# Reading a minibinder interface, swap by swap

The starting design is a 93-residue minibinder that rests two helices, a loop and a strand against the 10 kDa chaperonin of Flavobacteriaceae. Every structure and outcome here is computed; none of these binders has been made or assayed.

Target sequence: MQLLGDRILCTRIIEEKQTQSGLILPTNYQSENEYNVVAVGVKIKYLKPGDRIRKFKYADGLQMVLDGIEHFVLSEKDDVEVVL

Starting design: SIKRFRLELEVEPPKDKDKKEMKKLIKKELSEYIKEQGLTIYEEPTVEEKGDKFIFIFYYEGEKKKADKMVQFFKMAKKNKIRVINFEELDNN

Backbone model:
């Protein structure tokens, strides 16, 4: 998939716990407005996959499901408040 | 409304541990996790070995939103050596 413009593809950040057997299990989302960047569009210069960002609370983005995992498409210009 | 589900998980166990004890412990841990997500297990889970992996099958009921969220969590947790083999809503109608 090729993102155009200043779009970024993101996933929510999850909290995890480790069990006695060593399993790592998700317990919740860490924040409503913080995301991991998975991919960046062709015009993006200062974000990269692996970066963590916070979106504006009022920004919704475009939600899509890829391989059963919820993703969000955000605009760097309009939706990203800060790089964390 | 309450729906029923079948979840099949492939788990890579710790290599240096007794397999019988690990099947029992992991079954308990995953069952507790399912209950923590607000879902009710209505049938004893099964576990079998397949190669060096454990295959668990769970049958549970609850709200579809909670069941879908839990499966998404399993898919997002790349570090846990757990793979969702199959997830389905059971249809008795």
């Amino acid at each position: 998939m090729q993102l155009l413009g200043d779009r970024i593809l993101c996933t929510r950040i999850i909290e995890e716990k480790q069990t006695q057997s060593g399993l790592i299990l998700p317990t919740n989302y860490q924040s409503e407005n913080e995301y991991n960047v998975v991919a960046v569009g062709v015009k993006i210069k200062y974000l990269k996959p692996g970066d963590r960002i916070r979106k504006f609370k009022y920004a919704d983005g475009l939600q899509m499901v890829l391989d059963g995992i919820e993703h969000f498409v955000l605009s760097e210009k309009d939706d990203v408040e800060v790089v964390l | 409304s309450i729906k029923r589900f079948r979840l099949e998980l492939e788990v890579e166990p710790p290599k240096d541990k007794d397999k019988k004890e690990m099947k029992k412990l992991i079954k308990k841990e995953l069952s507790e996790y399912i209950k923590e997500q607000g879902l009710t297990i209505y049938e004893e889970p099964t576990v079998e070995e397949k190669g060096d992996k454990f295959i668990f099958i769970f049958y549970y009921e609850g709200e579809k939103k909670k069941a879908d969220k839990m499966v998404q969590f399993f898919k997002m947790a790349k570090k846990n050596k757990i793979r969702v083999i199959n997830f389905e809503e059971l249809d008795n109608n």

Binder helix 1 lies along the target from Lys17 to Pro26, while helix 2 covers target Ile14, Pro26, Tyr29 and Ile69. The loop after helix 2 reaches target Ile24.

Below, residues belong to the binder unless marked as the target's. Each design is built from and compared with the incumbent, the best so far. Its swaps carry forward only if it takes over.

## 1. F54L+F73Q

Problem: What follows when F54L+F73Q removes rings from strand 3 and helix 2?

Solution: Predicted affinity falls. Phe73 lies against target Ile14, Pro26, Asn28 and Tyr29, whereas Phe54 has no lasting target contact and may support the fold. The new design cannot be placed reliably, so the cause stays uncertain.

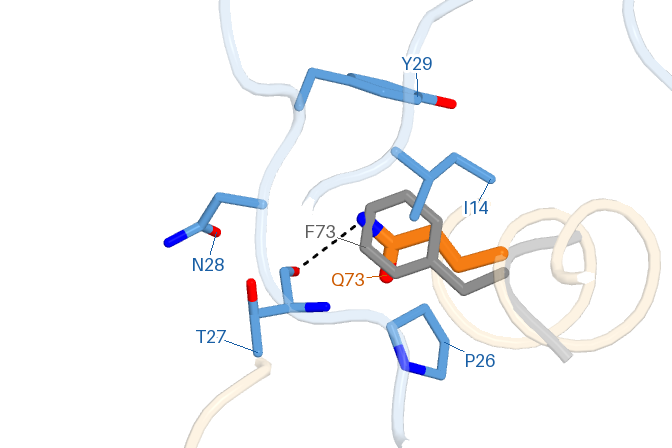
F73Q beside target Ile14, Pro26 and Tyr29, with the old side chain gray, the new one orange and target residues blue. These views use one predicted model apiece and draw its polar contacts as dashes; some don't hold up in repeat predictions, and the text doesn't count them.

## 2. I26Y+N80L

Problem: How does I26Y+N80L, in helix 1 and the loop, fare?

Solution: It is predicted to be helpful and becomes the incumbent. Tyr26 keeps isoleucine's contact with target Ser21 and adds target Leu23. Leu80 gives up asparagine's hydrogen bond to the target's Ile24 backbone but touches target Ile24, Leu25 and Pro26. Broader nonpolar contact may explain the pair's gain.

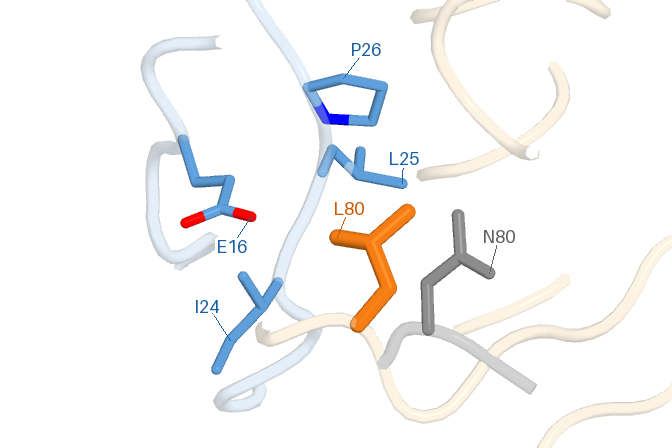
N80L near target Ile24, Leu25 and Pro26.

## 3. E29T+K79Y

Problem: What does E29T+K79Y do by removing charges from helix 1 and the loop?

Solution: It is predicted to be harmless, without gain. Thr29 retains glutamate's hydrogen bonding to target Ser21, though not to target Thr19. Tyr79, like lysine, bonds to target Glu16 through its backbone, and it adds contact with target Ile24.

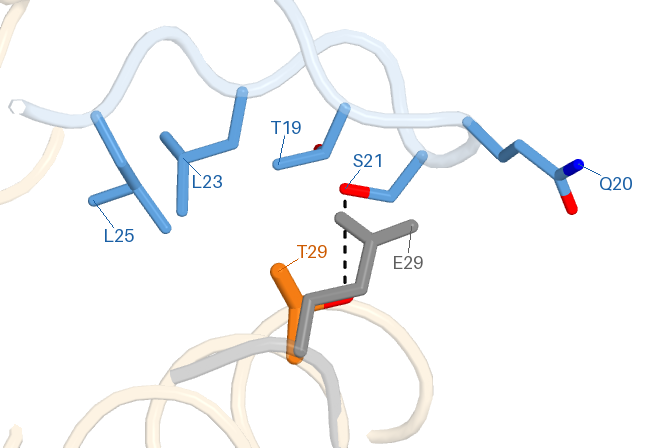
E29T near target Thr19, Ser21 and Leu23.

## 4. F73L+L80S

Problem: F73L+L80S shrinks side chains in helix 2 and the loop. What results?

Solution: Predicted affinity holds about level. Leu73 keeps only target Pro26 and Tyr29 among the ring's partners, while the Ser80 backbone gains a hydrogen bond to target Glu16. A loss and a gain may cancel.

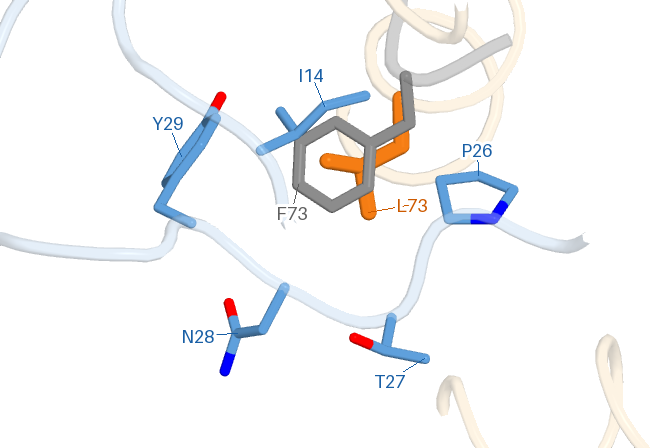
F73L beside target Ile14, Pro26 and Tyr29.

## 5. F73N

Problem: What happens when F73N alone puts a small amide in helix 2?

Solution: The swap is predicted to be tolerated, and the incumbent stays. Asn73 touches only target Pro26, so the ring's broad contact appears dispensable. This hints that lost ring contacts alone do not explain design 1.

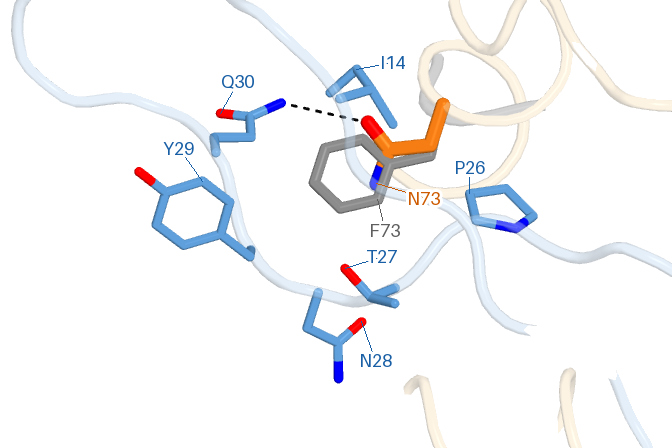
F73N with target Ile14 and Pro26 through Gln30.

## 6. Y33R+Q72M

Problem: How does Y33R+Q72M, one swap in each helix, compare?

Solution: The modelled interaction gets stronger, and both swaps carry forward. Arg33 loses tyrosine's packing against target Pro26 but keeps the hydrogen bond to its backbone and adds one to that of target Thr27. Met72 trades glutamine's hydrogen bonds for a seat against target Tyr29, Ile69 and Glu70, which plausibly suits a flexible nonpolar chain. Either swap could be responsible.

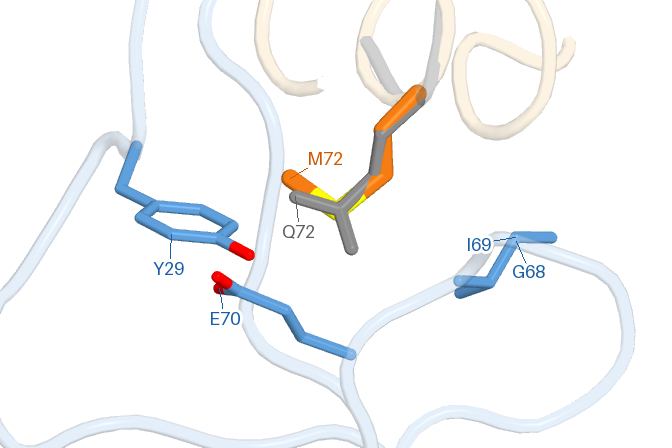
Q72M among target Tyr29, Ile69 and Glu70.

## 7. L80S

Problem: What does the loop swap L80S do by itself?

Solution: Predicted affinity rises, giving a new incumbent. Ser80 keeps leucine's contact with target Ile24, and Ala77 takes its place against target Pro26. The backbones of Lys79 and Ser80 now bond to target Glu16, suggesting that a smaller side chain lets the loop settle around that carboxylate.

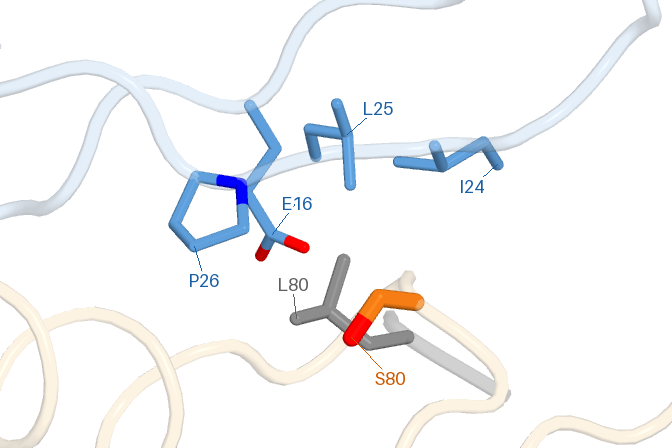
L80S near target Glu16, Ile24 and Pro26.

## 8. M72Y+K78R

Problem: M72Y+K78R enlarges residues in helix 2 and the loop. What follows?

Solution: The pair is predicted to be very damaging. Of methionine's partners, Tyr72 keeps only target Ile69. Arg78 gains a hydrogen bond to target Asn36 but approaches the positive target Arg52. Poor ring fit, charge repulsion or both may be to blame.

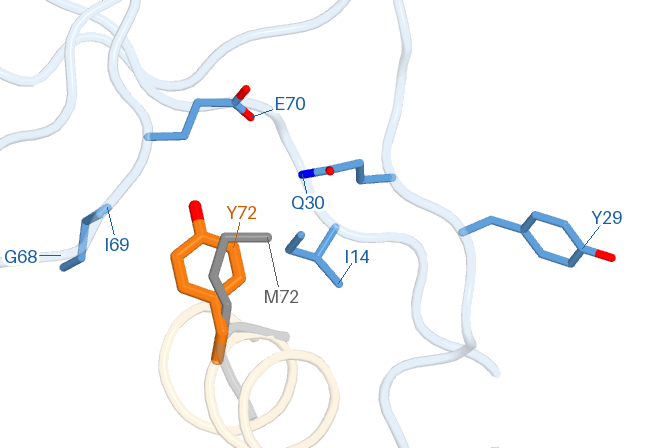
M72Y beside target Tyr29, Ile69 and Glu70.

## 9. M72S+M76F

Problem: What if M72S+M76F replaces two methionines in helix 2?

Solution: Predicted affinity falls sharply. Ser72 merely grazes target Ile69 and Glu70, and Phe76 exchanges target Tyr29 for target Thr11. Neither position now reaches that tyrosine, which probably loosens the helix's nonpolar packing.

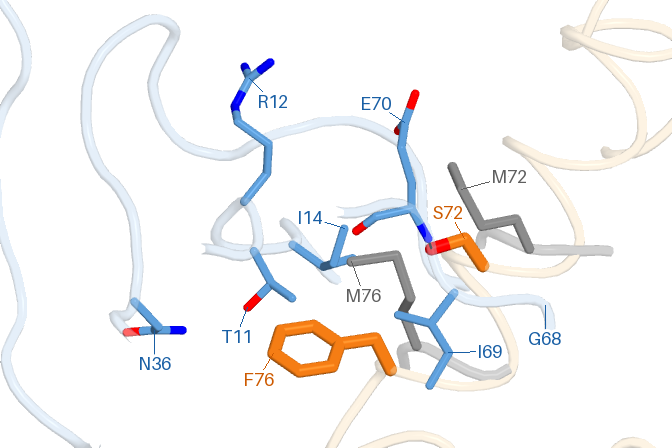
M72S+M76F among target Thr11, Ile14, Ile69 and Glu70.

## 10. A77Y

Problem: How does the loop respond to the added ring of A77Y?

Solution: The swap is predicted to impair binding. Tyr77 keeps alanine's partners and adds target Ile24, but the Lys78 and Lys79 backbones lose their hydrogen bonds to target Glu16. The bulk seems to displace the loop, costing more than the added contact returns.

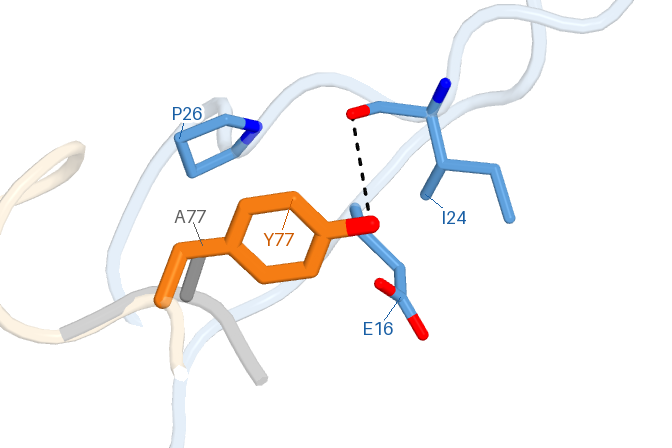
A77Y near target Glu16, Ile24 and Pro26.

## 11. E29I+K75L

Problem: E29I+K75L makes a charged residue in each helix nonpolar. With what effect?

Solution: The modelled interaction gets much weaker. Ile29 touches target Leu23 but cannot reproduce glutamate's hydrogen bonds to target Thr19 and Ser21. Leu75 meets target Ile69, where lysine only brushed target Asp67. Since Thr29 keeps one bond and is tolerated, losing them all is a plausible cause, though K75L may contribute.

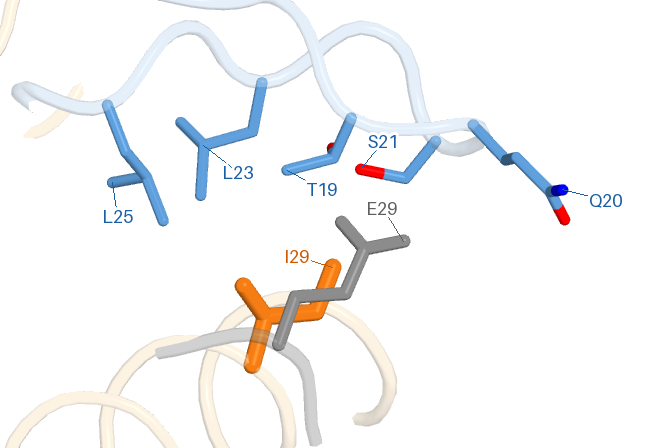
E29I beside target Thr19, Ser21 and Leu23.

## 12. Y26V+A77K

Problem: What comes of Y26V+A77K, which trims helix 1 and adds charge to the loop?

Solution: It is predicted to be harmful. Val26 scarcely reaches tyrosine's partners, target Ser21 and Leu23. Lys77 forms a salt bridge with target Glu16, yet the Lys78 and Lys79 backbones let go of that residue, echoing design 10.

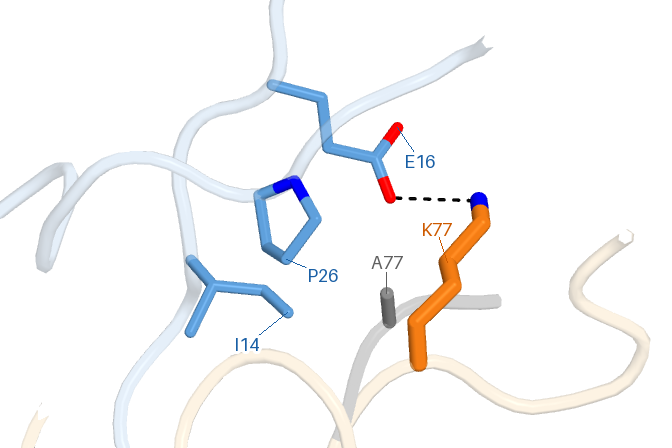
A77K with target Ile14, Glu16 and Pro26.

## 13. K69W+K78F

Problem: How does K69W+K78F fare, with rings replacing lysines in helix 2 and the loop?

Solution: Predicted affinity falls steeply. Trp69 rests on target Tyr29, which lysine only skimmed, and Phe78 retains the backbone bond to target Glu16. Ala77 loses contact with that glutamate, but the contacts do not explain so large a drop.

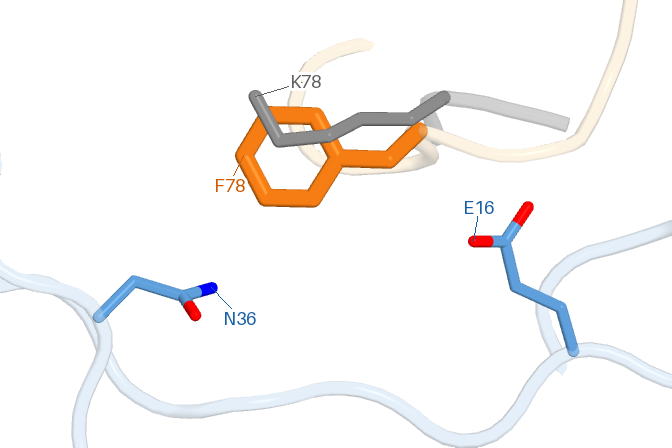
K78F near target Glu16 and Asn36.

## 14. M76W+S80H

Problem: What happens when M76W+S80H adds bulk to helix 2 and the loop?

Solution: It is predicted to impair binding severely. Trp76 leaves target Tyr29 and gains target Thr11 and Pro26, while Phe74 loses target Leu25 and Pro26. His80 bonds to target Glu16 by side chain instead of backbone. Crowding by either ring may shift the interface.

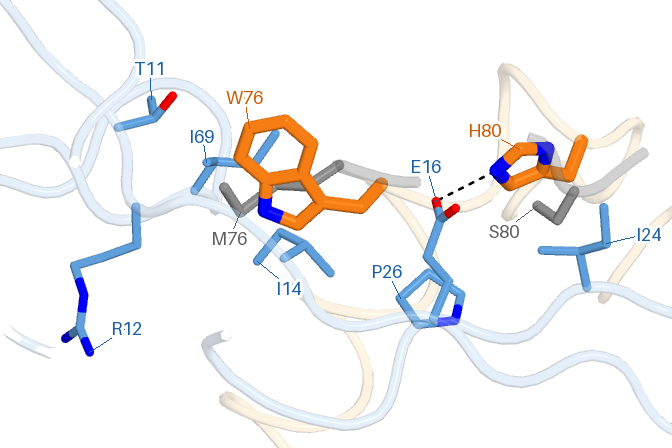
M76W+S80H among target Ile14, Glu16, Ile24 and Pro26.

## 15. Y26W

Problem: What does the larger ring of Y26W do in helix 1?

Solution: It is predicted to be harmless, and the incumbent remains. Trp26 still touches target Leu23 and hydrogen-bonds to target Ser21, which tyrosine leaned on. Either aromatic seems to fit.

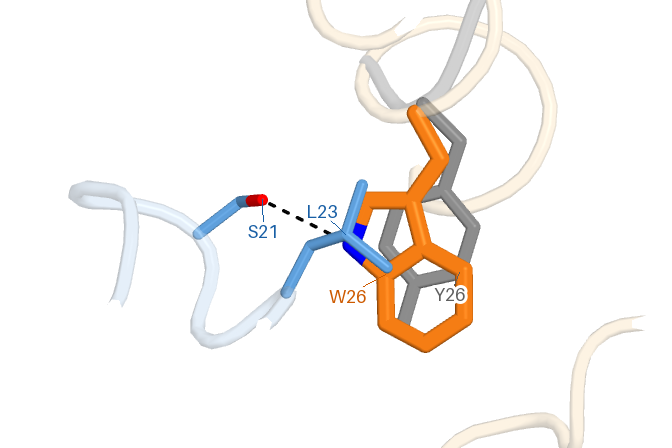
Y26W beside target Ser21 and Leu23.

## 16. R33Y+K79L

Problem: R33Y+K79L restores a helix 1 tyrosine and removes a loop charge. What results?

Solution: The modelled interaction gets weaker. Tyr33 lacks arginine's bond to the target's Thr27 backbone, and Leu79 loses the backbone bond to target Glu16. Met72 also slips off target Tyr29. Any of these losses could matter.

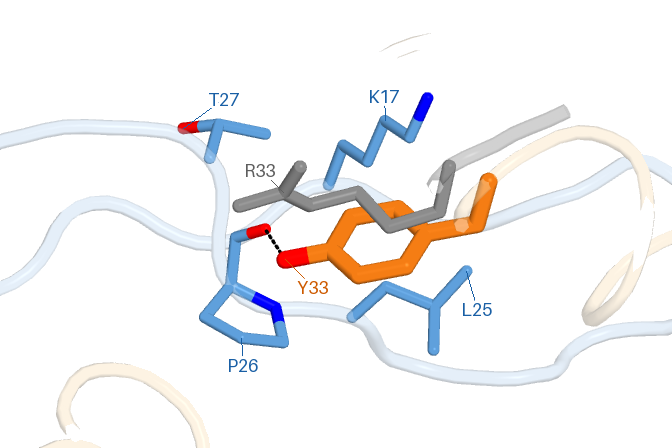
R33Y near target Leu25, Pro26 and Thr27.

## What this target wants

Design 7 is the best overall. It carries I26Y+Y33R+Q72M+N80S, has a confidently modelled interface and is predicted to bind far better than the start.

Final design: SIKRFRLELEVEPPKDKDKKEMKKLYKKELSERIKEQGLTIYEEPTVEEKGDKFIFIFYYEGEKKKADKMVMFFKMAKKSKIRVINFEELDNN

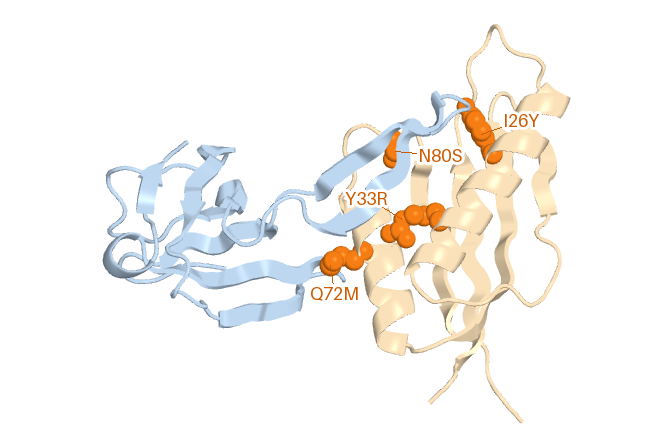
The final complex, with the target pale blue, the binder pale orange and side chains that differ from the start as orange spheres.

In helix 1, the predictions favor an aromatic at 26 against target Ser21 and Leu23, a hydrogen-bonding side chain at 29 for target Ser21, and arginine at 33 for the backbone of target Pro26 and Thr27. In helix 2, they favor flexible, nonpolar methionines at 72 and 76 against target Tyr29 and Ile69, while position 73 accepts smaller residues. Most of these preferences rest on paired swaps.

Single swaps give clearer evidence in the loop, where small residues at 77 and 80 appear to let the backbone at 78 to 80 hydrogen-bond to target Glu16. The predictions argue against bulk at 77 and, less certainly, against rings at 72, 76 or 78, positive charge close to target Arg52, and a nonpolar residue at 29.